# Substitutions in an antibody Fv modelled against a deazaflavin-dependent oxidoreductase

The target was a nitroreductase family deazaflavin-dependent oxidoreductase from Actinomycetes.

Target sequence: MTDFNDRIIAEFRANDGVVGGPFTGAQLLLLTTTGAKSGERRVAPVMYFAEGDTSYVIASKAGSPTNPAWFHNLVAHPTVSVEAATDDGIESYTATAEQVTGELRERLYTKFSSTNPGFAEYQRKTDRVIPIVALTRAG

Starting Fv, numbered sequentially along each chain: VH: EVQLVESGGGLIQPGGSLRLSCAASGLTVSSEYMHWVRQAPGKGLEWVSVLYSNGQIYYADSVKGRFTISRNNSKNTLYLQMNSLRAEDTAIYYCARQLLTKFDSWGQGTLVTVSS VL: DIQMTQSPSSVSASVGDRVTITCRASQGNSKYLAWYQQKPGKAPQLLIYAADKLGSGVPPRFSGSGSGTDFTLTITSLQPEDFASYYCQQNSKDQTYTFGGGTKVEIK

Backbone model:
């Protein structure tokens, strides 16, 4: 079931964040969340946008009518782990996840979709307001 | 054990059409990045097309508008519909699976000859 | 489309020789470059992916290097089974794929 994600995760870790196919050239991080019901750690590859010290992840799920599991997990357990590529390889850090709402969410989504037309299409495909989550380094 | 077996090659006149098949075992075609790559006799490799697991399709400029990649999930088979064939389309056509960044599984190829 | 210039087109070499093959891309795309070996009458087989990572079961005498536009495949001590054709291949951000013209490594 998650065999495809497992392959992406393995390649990300082995290749300093280089992942092929439809992700060629995409900015990805690996997000580790705590399962909202199970309590088990779950790792997901997620596209992100960085501004200063904050990384923003978008729960687009390609315009699916439901939010991805990692969004529900981080709402329940907001301390998360991040693996992201840097010039020196993969950096791991702990972050606090916080959903962005209101005017800031609208501005960030508009900014993101203006440079990534696929994200504008994702929002059009669904009635849900696609969440944006800020990941702020802990300590 | 991944196996990819191409079929449907043959001799065809210019302007004709052929449909190539790639029967897969050991993987699920709809969950993979599937490619056609061709090689003219005595020449190098030329990428032709990809069908990604998410349904996105891309073509080389040399075949765009003439070739169509598709799949049948119940038959676990990839296809290449080739229309308006030209002499320069003469090649061995390989089916390949891309595992993220690498083409790690290839079929044996099927020969297409386009000749008057 | 990205254009790939692969050189040399052929090399005559002896067992034990060091062989170097280069590829230059018309546009850089980080480390999205792979190398394939093809023996006569056979399908290609993966040697190197992500510019410098060895494929499964590939002997360590093969190595890849480079980033951006200039990439190199090196065979440090040529063996009899290495007489074959070699192709680089780059993935583009516009989701196209381009092979180099190939290098035939022949016994001298």
């Amino acid at each position: 079931m998650t065999d495809f994600n497992d392959r992406i995760i393995a390649e990300f870790r082995a290749n300093d964040g280089v992942v092929g196919g439809p992700f060629t050239g995409a900015q990805l991080l690996l997000l580790t969340t705590t399962g909202a019901k199970s309590g088990e750690r779950r790792v997901a590859p997620v596209m992100y946008f960085a501004e200063g010290d904050t990384s923003y992840v978008i729960a687009s799920k390609a315009g699916s009518p439901t939010n991805p599991a990692w969004f529900h997990n981080l709402v329940a357990h907001p301390t998360v782990s991040v693996e992201a590529a840097t010039d020196d390889g993969i950096e791991s850090y702990t972050a606090t996840a916080e959903q962005v709402t209101g005017e800031l969410r609208e501005r960030l989504y508009t900014k993101f979709s203006s440079t990534n037309p696929g994200f504008a299409e994702y929002q059009r495909k669904t009635d849900r307001v696609i969440p944006i989550v800020a990941l702020t380094r802990a300590g | 054990e991944v196996q990819l077996v191409e079929s449907g090659g043959g001799l065809i006149q210019p302007g004709g059409s052929l449909r190539l098949s790639c029967a897969a075992s050991g993987l699920t075609v709809s969950s993979e990045y599937m490619h056609w790559v061709r090689q003219a006799p005595g020449k190098g490799l030329e990428w032709v097309s990809v069908l990604y697991s998410n349904g996105q399709i891309y073509y080389a400029d040399s075949v765009k508008g003439r070739f169509t990649i598709s799949r049948n999930n119940s038959k676990n088979t990839l296809y290449l519909q080739m229309n308006s064939l030209r002499a320069e389309d003469t090649a061995i056509y390989y089916c390949a699976r891309q595992l993220l960044t690498k083409f790690d599984s290839w079929g044996q190829g099927t020969l297409v000859t386009v000749s008057s | 489309d990205i254009q790939m210039t692969q050189s040399p087109s052929s090399v005559s070499a002896s067992v034990g020789d060091r062989v170097t093959i280069t590829c230059r891309a018309s546009q850089g795309n980080s480390k999205y470059l792979a190398w394939y070996q093809q023996k006569p009458g056979k399908a290609p087989q993966l040697l190197i992916y992500a510019a410098d990572k060895l494929g499964s079961g590939v002997p360590p005498r093969f190595s890849g290097s480079g980033s951006g536009t200039d990439f190199t495949l090196t065979i440090t001590s040529l063996q009899p089974e290495d007489f074959a054709s070699y192709y680089c291949q780059q993935n583009s951000k516009d989701q196209t794929y381009t092979f180099g013209g190939g290098t035939k490594v022949e016994i001298k």

All structures and changes in binding described here were predicted, and none was measured.

## Light-chain K93R

After light-chain K93R, the antibody was predicted to hold the target more tightly than the starting design did. The starting Fv could not be placed reliably, whereas the mutant docked with Arg93, in CDR-L3, grazing the target's Gly25 and Thr115. Arginine keeps lysine's charge but offers a broader hydrogen-bonding group, which may have helped, although such light contact explains little. This mutant became the parent sequence.

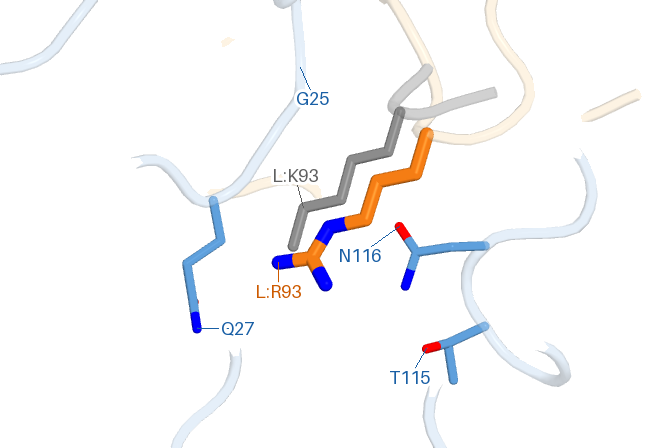
Light-chain K93R near the target's Gly25, Thr115 and Asn116, with the old side chain gray, the new one orange and target residues blue. These views use one predicted model apiece and draw its polar contacts as dashes; the text counts only contacts that most of the models share.

## Light-chain Y32R

Predicted binding after light-chain Y32R was far worse than that of the parent sequence. Tyr32, in CDR-L1, had lain against the target's Val18, Thr24 and Gly25 and hydrogen-bonded to the Val19 backbone. With arginine, no dependable binding mode remained. A flexible, charged chain was probably a poor replacement for a rigid ring holding a hydroxyl against this uncharged loop.

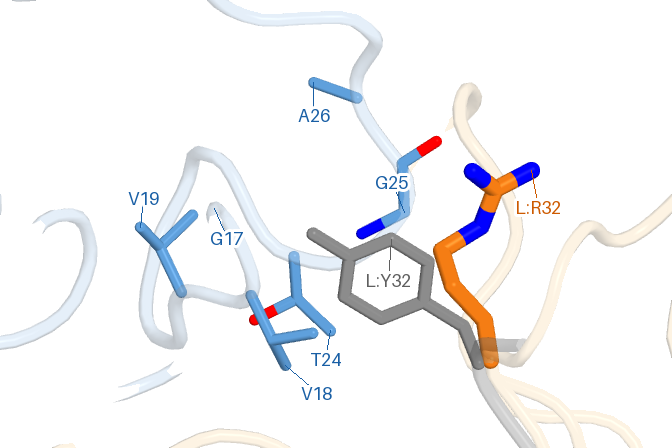
Light-chain Y32R with the target's Val18, Val19, Thr24 and Gly25.

## Heavy-chain N54D

The heavy-chain N54D mutant bound much more weakly in the prediction. Asn54, in CDR-H2, had rested against the target's Phe4, and with aspartate the complex could no longer be modelled with confidence. The two side chains are nearly the same shape, so the likely problem was a negative charge beside an aromatic ring, which would do little to replace the water a carboxylate gives up.

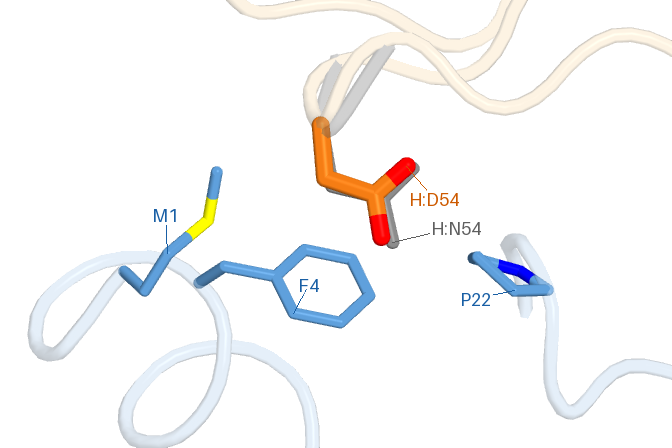
Heavy-chain N54D with the target's Met1, Phe4 and Pro22.

## Heavy-chain Y52L

With heavy-chain Y52L, computed binding fell sharply. Tyr52, also in CDR-H2, had covered the target's Gly21 and Pro22 and hydrogen-bonded to the Gly21 backbone, while the leucine mutant found no convincing orientation. Glycine and proline present a shallow surface well suited to an aromatic ring, and a shorter, branched side chain presumably matched it poorly.

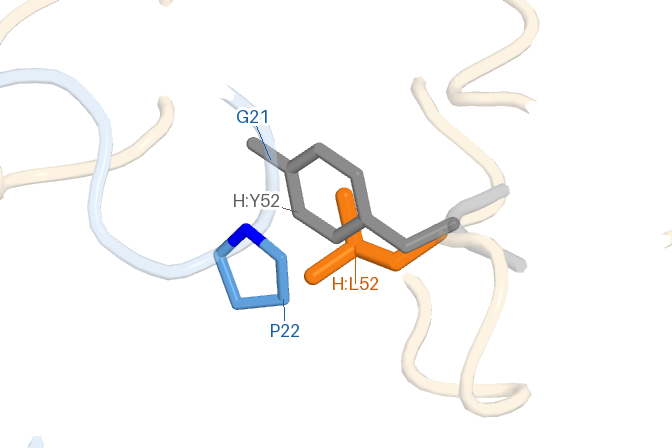
Heavy-chain Y52L with the target's Gly21 and Pro22.

## Light-chain Y49N

In the presence of light-chain Y49N, modelled binding appeared enhanced. The framework residue Tyr49 had made no consistent contact, and Asn49 only brushed the target's Glu11 and Asn15, but the whole antibody shifted. Heavy-chain Leu99 and Leu100 came against the target's Arg7, which also ended up near the like charge of heavy-chain Arg97. Heavy-chain Ser31 lost its backbone hydrogen bond to Arg7, and heavy-chain Tyr33 left the target's Arg7 and Gly20.

Removing a bulky ring may have let CDR-H3 settle against the target helix. Y49N joined K93R in the parent sequence.

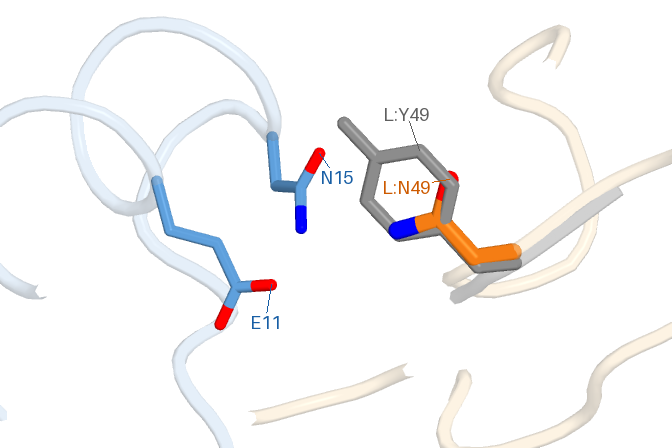
Light-chain Y49N with the target's Glu11 and Asn15.

## Heavy-chain Y52F

After heavy-chain Y52F, the antibody was expected to hold the target about as tightly as the parent sequence did. In the shifted arrangement neither tyrosine nor phenylalanine made lasting contact, so the hydroxyl apparently had little to contribute. Light-chain Arg93 picked up a hydrogen bond to the target's Thr24 backbone without evident benefit, and Tyr52 was retained.

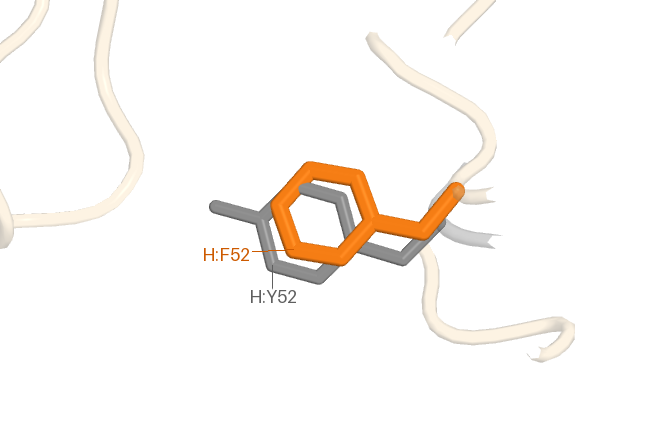
Heavy-chain Y52F, with no target residue close enough to be drawn.

## Heavy-chain L100Y

Predicted binding after heavy-chain L100Y was far poorer than that of the parent sequence. Leu100, in CDR-H3, had nestled among the target's Arg7, Ile8, Glu11 and Gly20, and tyrosine kept only Glu11. Heavy-chain Leu99 also left Arg7, and heavy-chain Thr101 lost a hydrogen bond to Glu11. Renewed contacts from heavy-chain Ser31 and Tyr52 did not compensate. The ring was probably too large for the space leucine had filled.

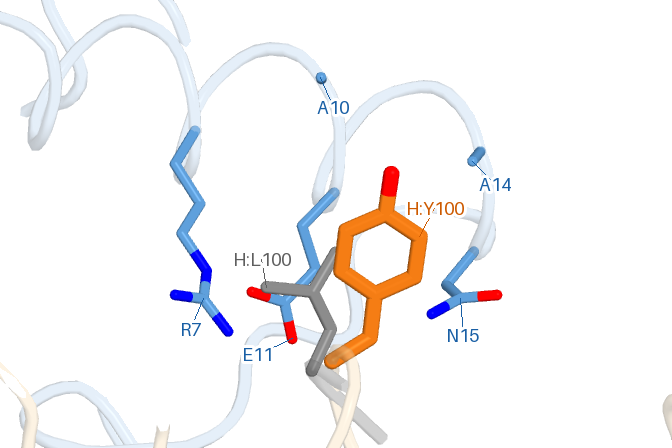
Heavy-chain L100Y with the target's Arg7, Glu11, Ala14 and Asn15.

## Light-chain Y32F

The light-chain Y32F mutant was computed to bind much less well. In this parent sequence, Tyr32 lay across the target's Val18, Val19, Thr24 and Gly25, hydrogen-bonding to the backbone at Val19 and Gly25. Phenylalanine lacks only the hydroxyl, yet the mutant had no reliable placement. Together with Y32R, this suggested that the loop needed a polar group held in just the position that tyrosine's ring provides.

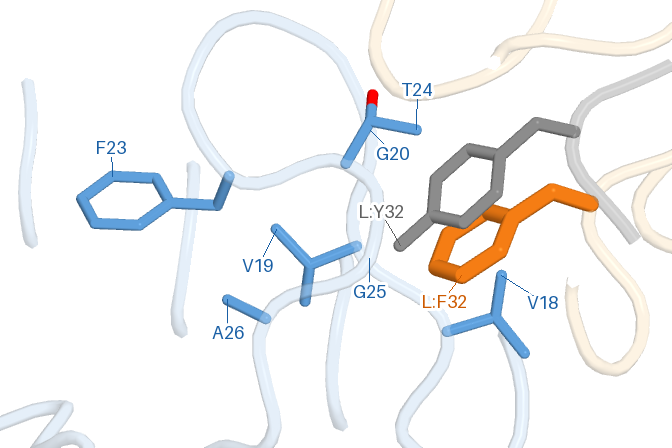
Light-chain Y32F with the target's Val18, Val19, Thr24 and Gly25.

## Light-chain N49H

With light-chain N49H, modelled binding dropped steeply. Asn49 had been at the margin of the target's Glu11 and Asn15, and histidine just reached Asn15. Heavy-chain Leu100 lost the target's Gly20, while heavy-chain Tyr52 gained Gly21 and Pro22 and light-chain Asn91 gained Thr24. These exchanges hardly accounted for so large a loss, but histidine and tyrosine both did worse than asparagine, hinting that a ring fitted badly here.

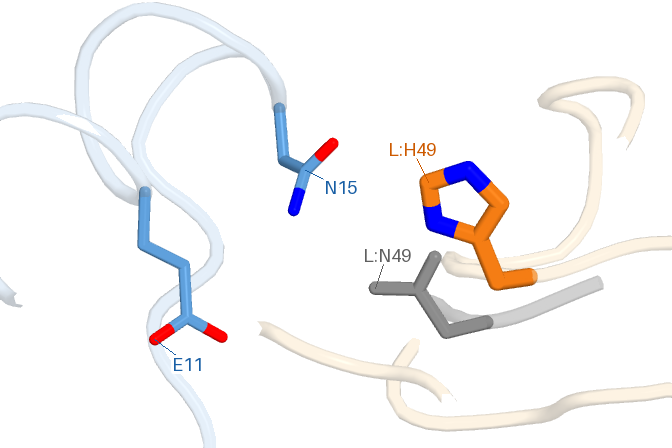
Light-chain N49H with the target's Glu11 and Asn15.

## Heavy-chain T101S

In the presence of heavy-chain T101S, predicted binding appeared greatly diminished. Thr101, in CDR-H3, had hydrogen-bonded to the target's Glu11 through both side chain and backbone, and sat snugly against Glu11 and Val19. Serine kept the side-chain bond but lost the rest. Threonine's methyl group probably supplied nonpolar contact, while its branching helped hold the backbone in position.

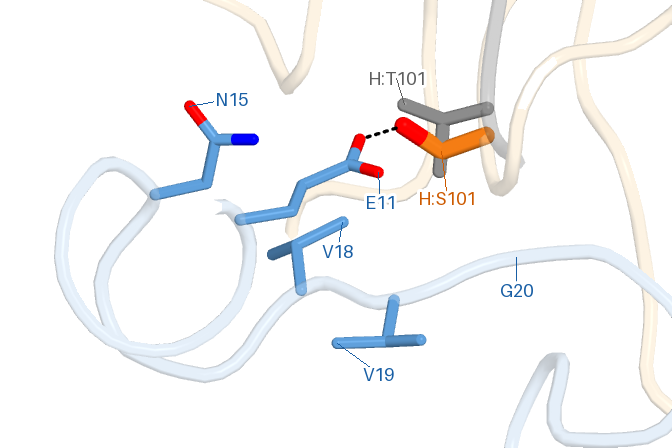
Heavy-chain T101S with the target's Glu11, Asn15 and Val19.

## Heavy-chain L99E

After heavy-chain L99E, the antibody was predicted to hold the target more loosely than the parent sequence did. Leu99, in CDR-H3, had leaned on the target's Arg7. Glutamate formed a salt bridge with it but also came near the target's Glu11. The antibody shifted, returning heavy-chain Ser31 and Tyr33 to Arg7 and taking heavy-chain Leu100 off the target's Arg7 and Ile8. Repulsion and lost nonpolar contact may have outweighed the salt bridge.

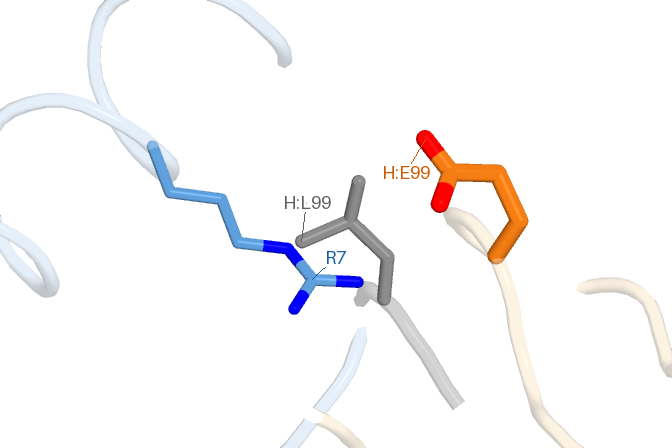
Heavy-chain L99E with the target's Arg7.

## Heavy-chain L100F

Computed binding after heavy-chain L100F was far worse than that of the parent sequence. Phenylalanine kept leucine's contacts with the target's Arg7 and Glu11 but not those with Ile8 and Gly20. Heavy-chain Leu99 again left Arg7, and heavy-chain Thr101 lost its backbone hydrogen bond and close fit to Glu11. Since tyrosine had behaved similarly, the ring itself seemed to be the difficulty, disturbing its CDR-H3 neighbours with or without a hydroxyl.

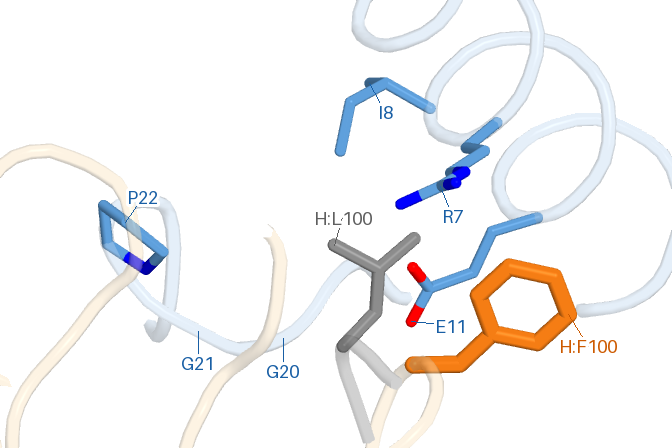
Heavy-chain L100F with the target's Arg7, Ile8, Glu11 and Gly20.

## Heavy-chain Y33H

The heavy-chain Y33H mutant bound far more weakly in the prediction. Tyr33, in CDR-H1, had lain over the target's Gly21 and Pro22, and with histidine no trustworthy complex emerged. The smaller, more polar imidazole probably covered this turn less effectively than the tyrosine ring.

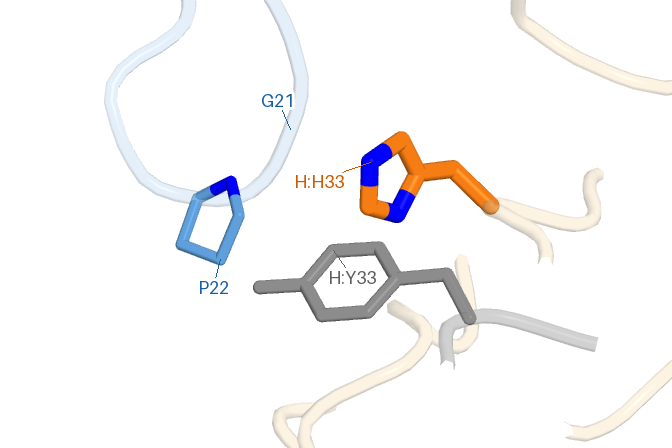
Heavy-chain Y33H with the target's Gly21 and Pro22.

## Heavy-chain R97S

With heavy-chain R97S, expected binding went down a long way. Arg97, at the base of CDR-H3, had sat near the target's Arg7, and serine removed that like-charge pairing without making a stable contact of its own. However, heavy-chain Leu99 lost the target's Arg7, Leu100 lost Gly20, and Thr101 lost its backbone hydrogen bond to Glu11. New contacts around the target's Pro22, from heavy-chain Tyr52 and light-chain Gln95, did not make up for this. Arg97 may have been supporting the shape of the loop.

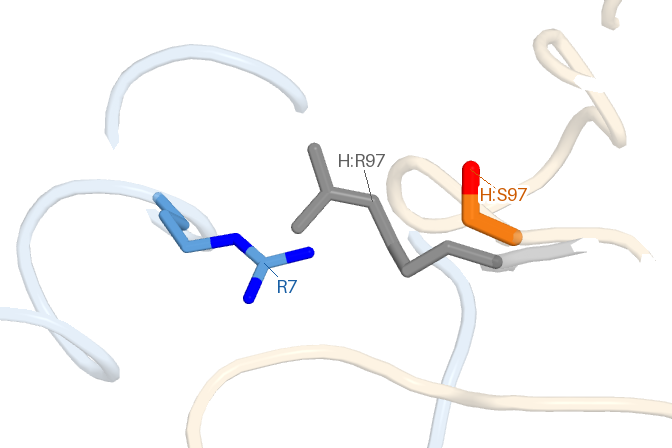
Heavy-chain R97S with the target's Arg7.

## Heavy-chain Q98E

In the presence of heavy-chain Q98E, predicted binding appeared stronger. Gln98, in CDR-H3, had only skimmed the target's Gly21, whereas glutamate hydrogen-bonded to its backbone. A carboxylate is a good acceptor for an exposed backbone NH, which plausibly explained the gain.

The antibody also shifted. Heavy-chain Arg97, Leu99 and Leu100 moved away from the target's Arg7, which instead hydrogen-bonded to heavy-chain Tyr33 and the Ser31 backbone, and Tyr33 reached the target's Phe4. Q98E was added to the parent sequence.

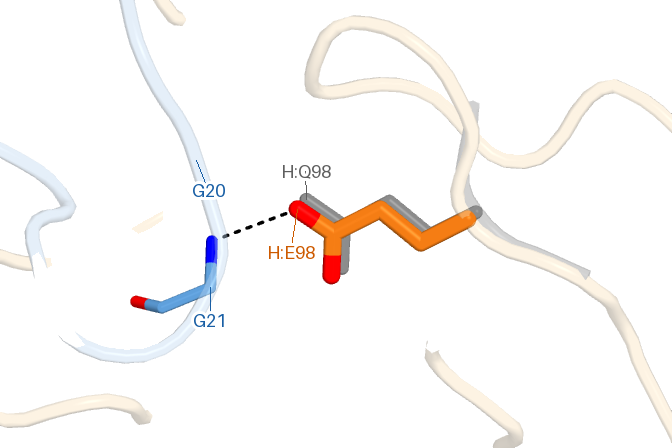
Heavy-chain Q98E with the target's Gly20 and Gly21.

## Heavy-chain Y52F in the Q98E background

After heavy-chain Y52F in this background, the modelled hold on the target was again about as tight as that of the parent sequence. This time Tyr52 lay against the target's Gly21 and Pro22, and phenylalanine did the same. Set beside the earlier leucine mutant, this suggested that the ring mattered and the hydroxyl was dispensable. The parent sequence kept its tyrosine.

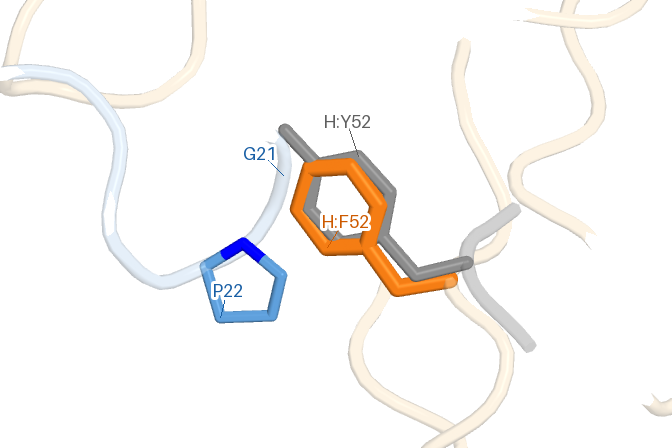
Heavy-chain Y52F with the target's Gly21 and Pro22.

## Light-chain R93P

Predicted binding after light-chain R93P was far below that of the parent sequence. Arg93 had by now settled against the target's Gly25 and formed a hydrogen bond with Asn116. The proline mutant could not be docked with any certainty. Proline has neither arginine's reach nor its hydrogen-bond donors, and it may also have distorted CDR-L3.

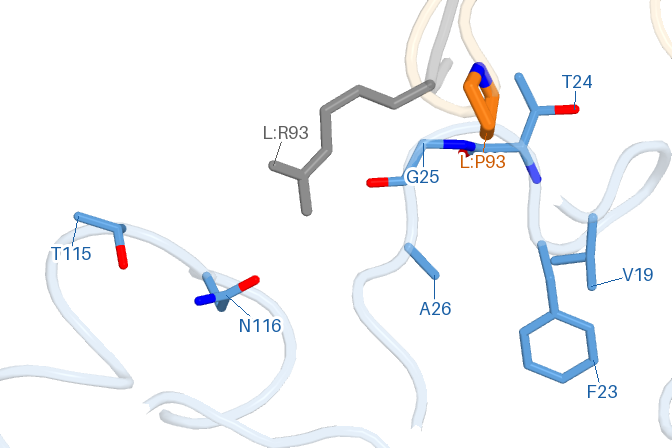
Light-chain R93P with the target's Thr24, Gly25, Thr115 and Asn116.

## What this target wants from a binder

The best design combined light-chain K93R and Y49N with heavy-chain Q98E. It was predicted to bind far better than the starting Fv, with a confidently modelled interface.

Final sequence: VH: EVQLVESGGGLIQPGGSLRLSCAASGLTVSSEYMHWVRQAPGKGLEWVSVLYSNGQIYYADSVKGRFTISRNNSKNTLYLQMNSLRAEDTAIYYCARELLTKFDSWGQGTLVTVSS VL: DIQMTQSPSSVSASVGDRVTITCRASQGNSKYLAWYQQKPGKAPQLLINAADKLGSGVPPRFSGSGSGTDFTLTITSLQPEDFASYYCQQNSRDQTYTFGGGTKVEIK

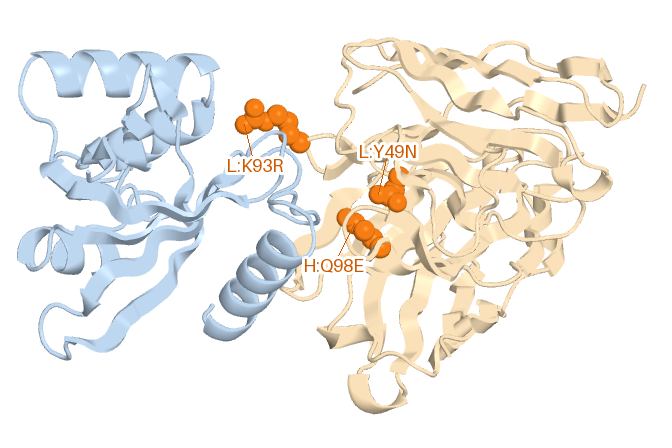
The whole final complex, with the target pale blue, the antibody pale orange and the side chains that differ from the start as orange spheres.

The predictions favored a binder that covered the target's loop from Val18 to Gly25 with aromatic rings and hydrogen-bonded to its exposed backbone. Light-chain position 32 needed tyrosine, hydroxyl included. At the target's Gly21 and Pro22, the preference was for tyrosine at heavy-chain 33, tyrosine or phenylalanine at heavy-chain 52, and glutamate at heavy-chain 98 to engage the backbone. Arginine at light-chain 93 extended the interface to the target's Asn116. Light-chain Lys31 on the target's Val18, and light-chain Gln95 and heavy-chain Gln56 on Pro22, also made contact but were never varied.

Along the neighbouring helix, heavy-chain Ser31 and Tyr33 held the target's Arg7, and neutral asparagine was favored at heavy-chain 54 beside Phe4. Compact side chains did best at heavy-chain 100 and 101, where leucine ended against the target's Glu11 and Asn15 and threonine against Val19. Heavy-chain Arg97 and Leu99 and light-chain Asn49 were also preferred over the alternatives tried, although none had a direct contact in the final model.

The predictions argued against rings at heavy-chain 100 or light-chain 49, acidic residues at heavy-chain 54 or 99, proline at light-chain 93, and trimming heavy-chain Arg97 or Thr101 to serine. Added negative charge was favored where it met the loop backbone, but not where a salt bridge to the target's Arg7 also brought it close to Glu11.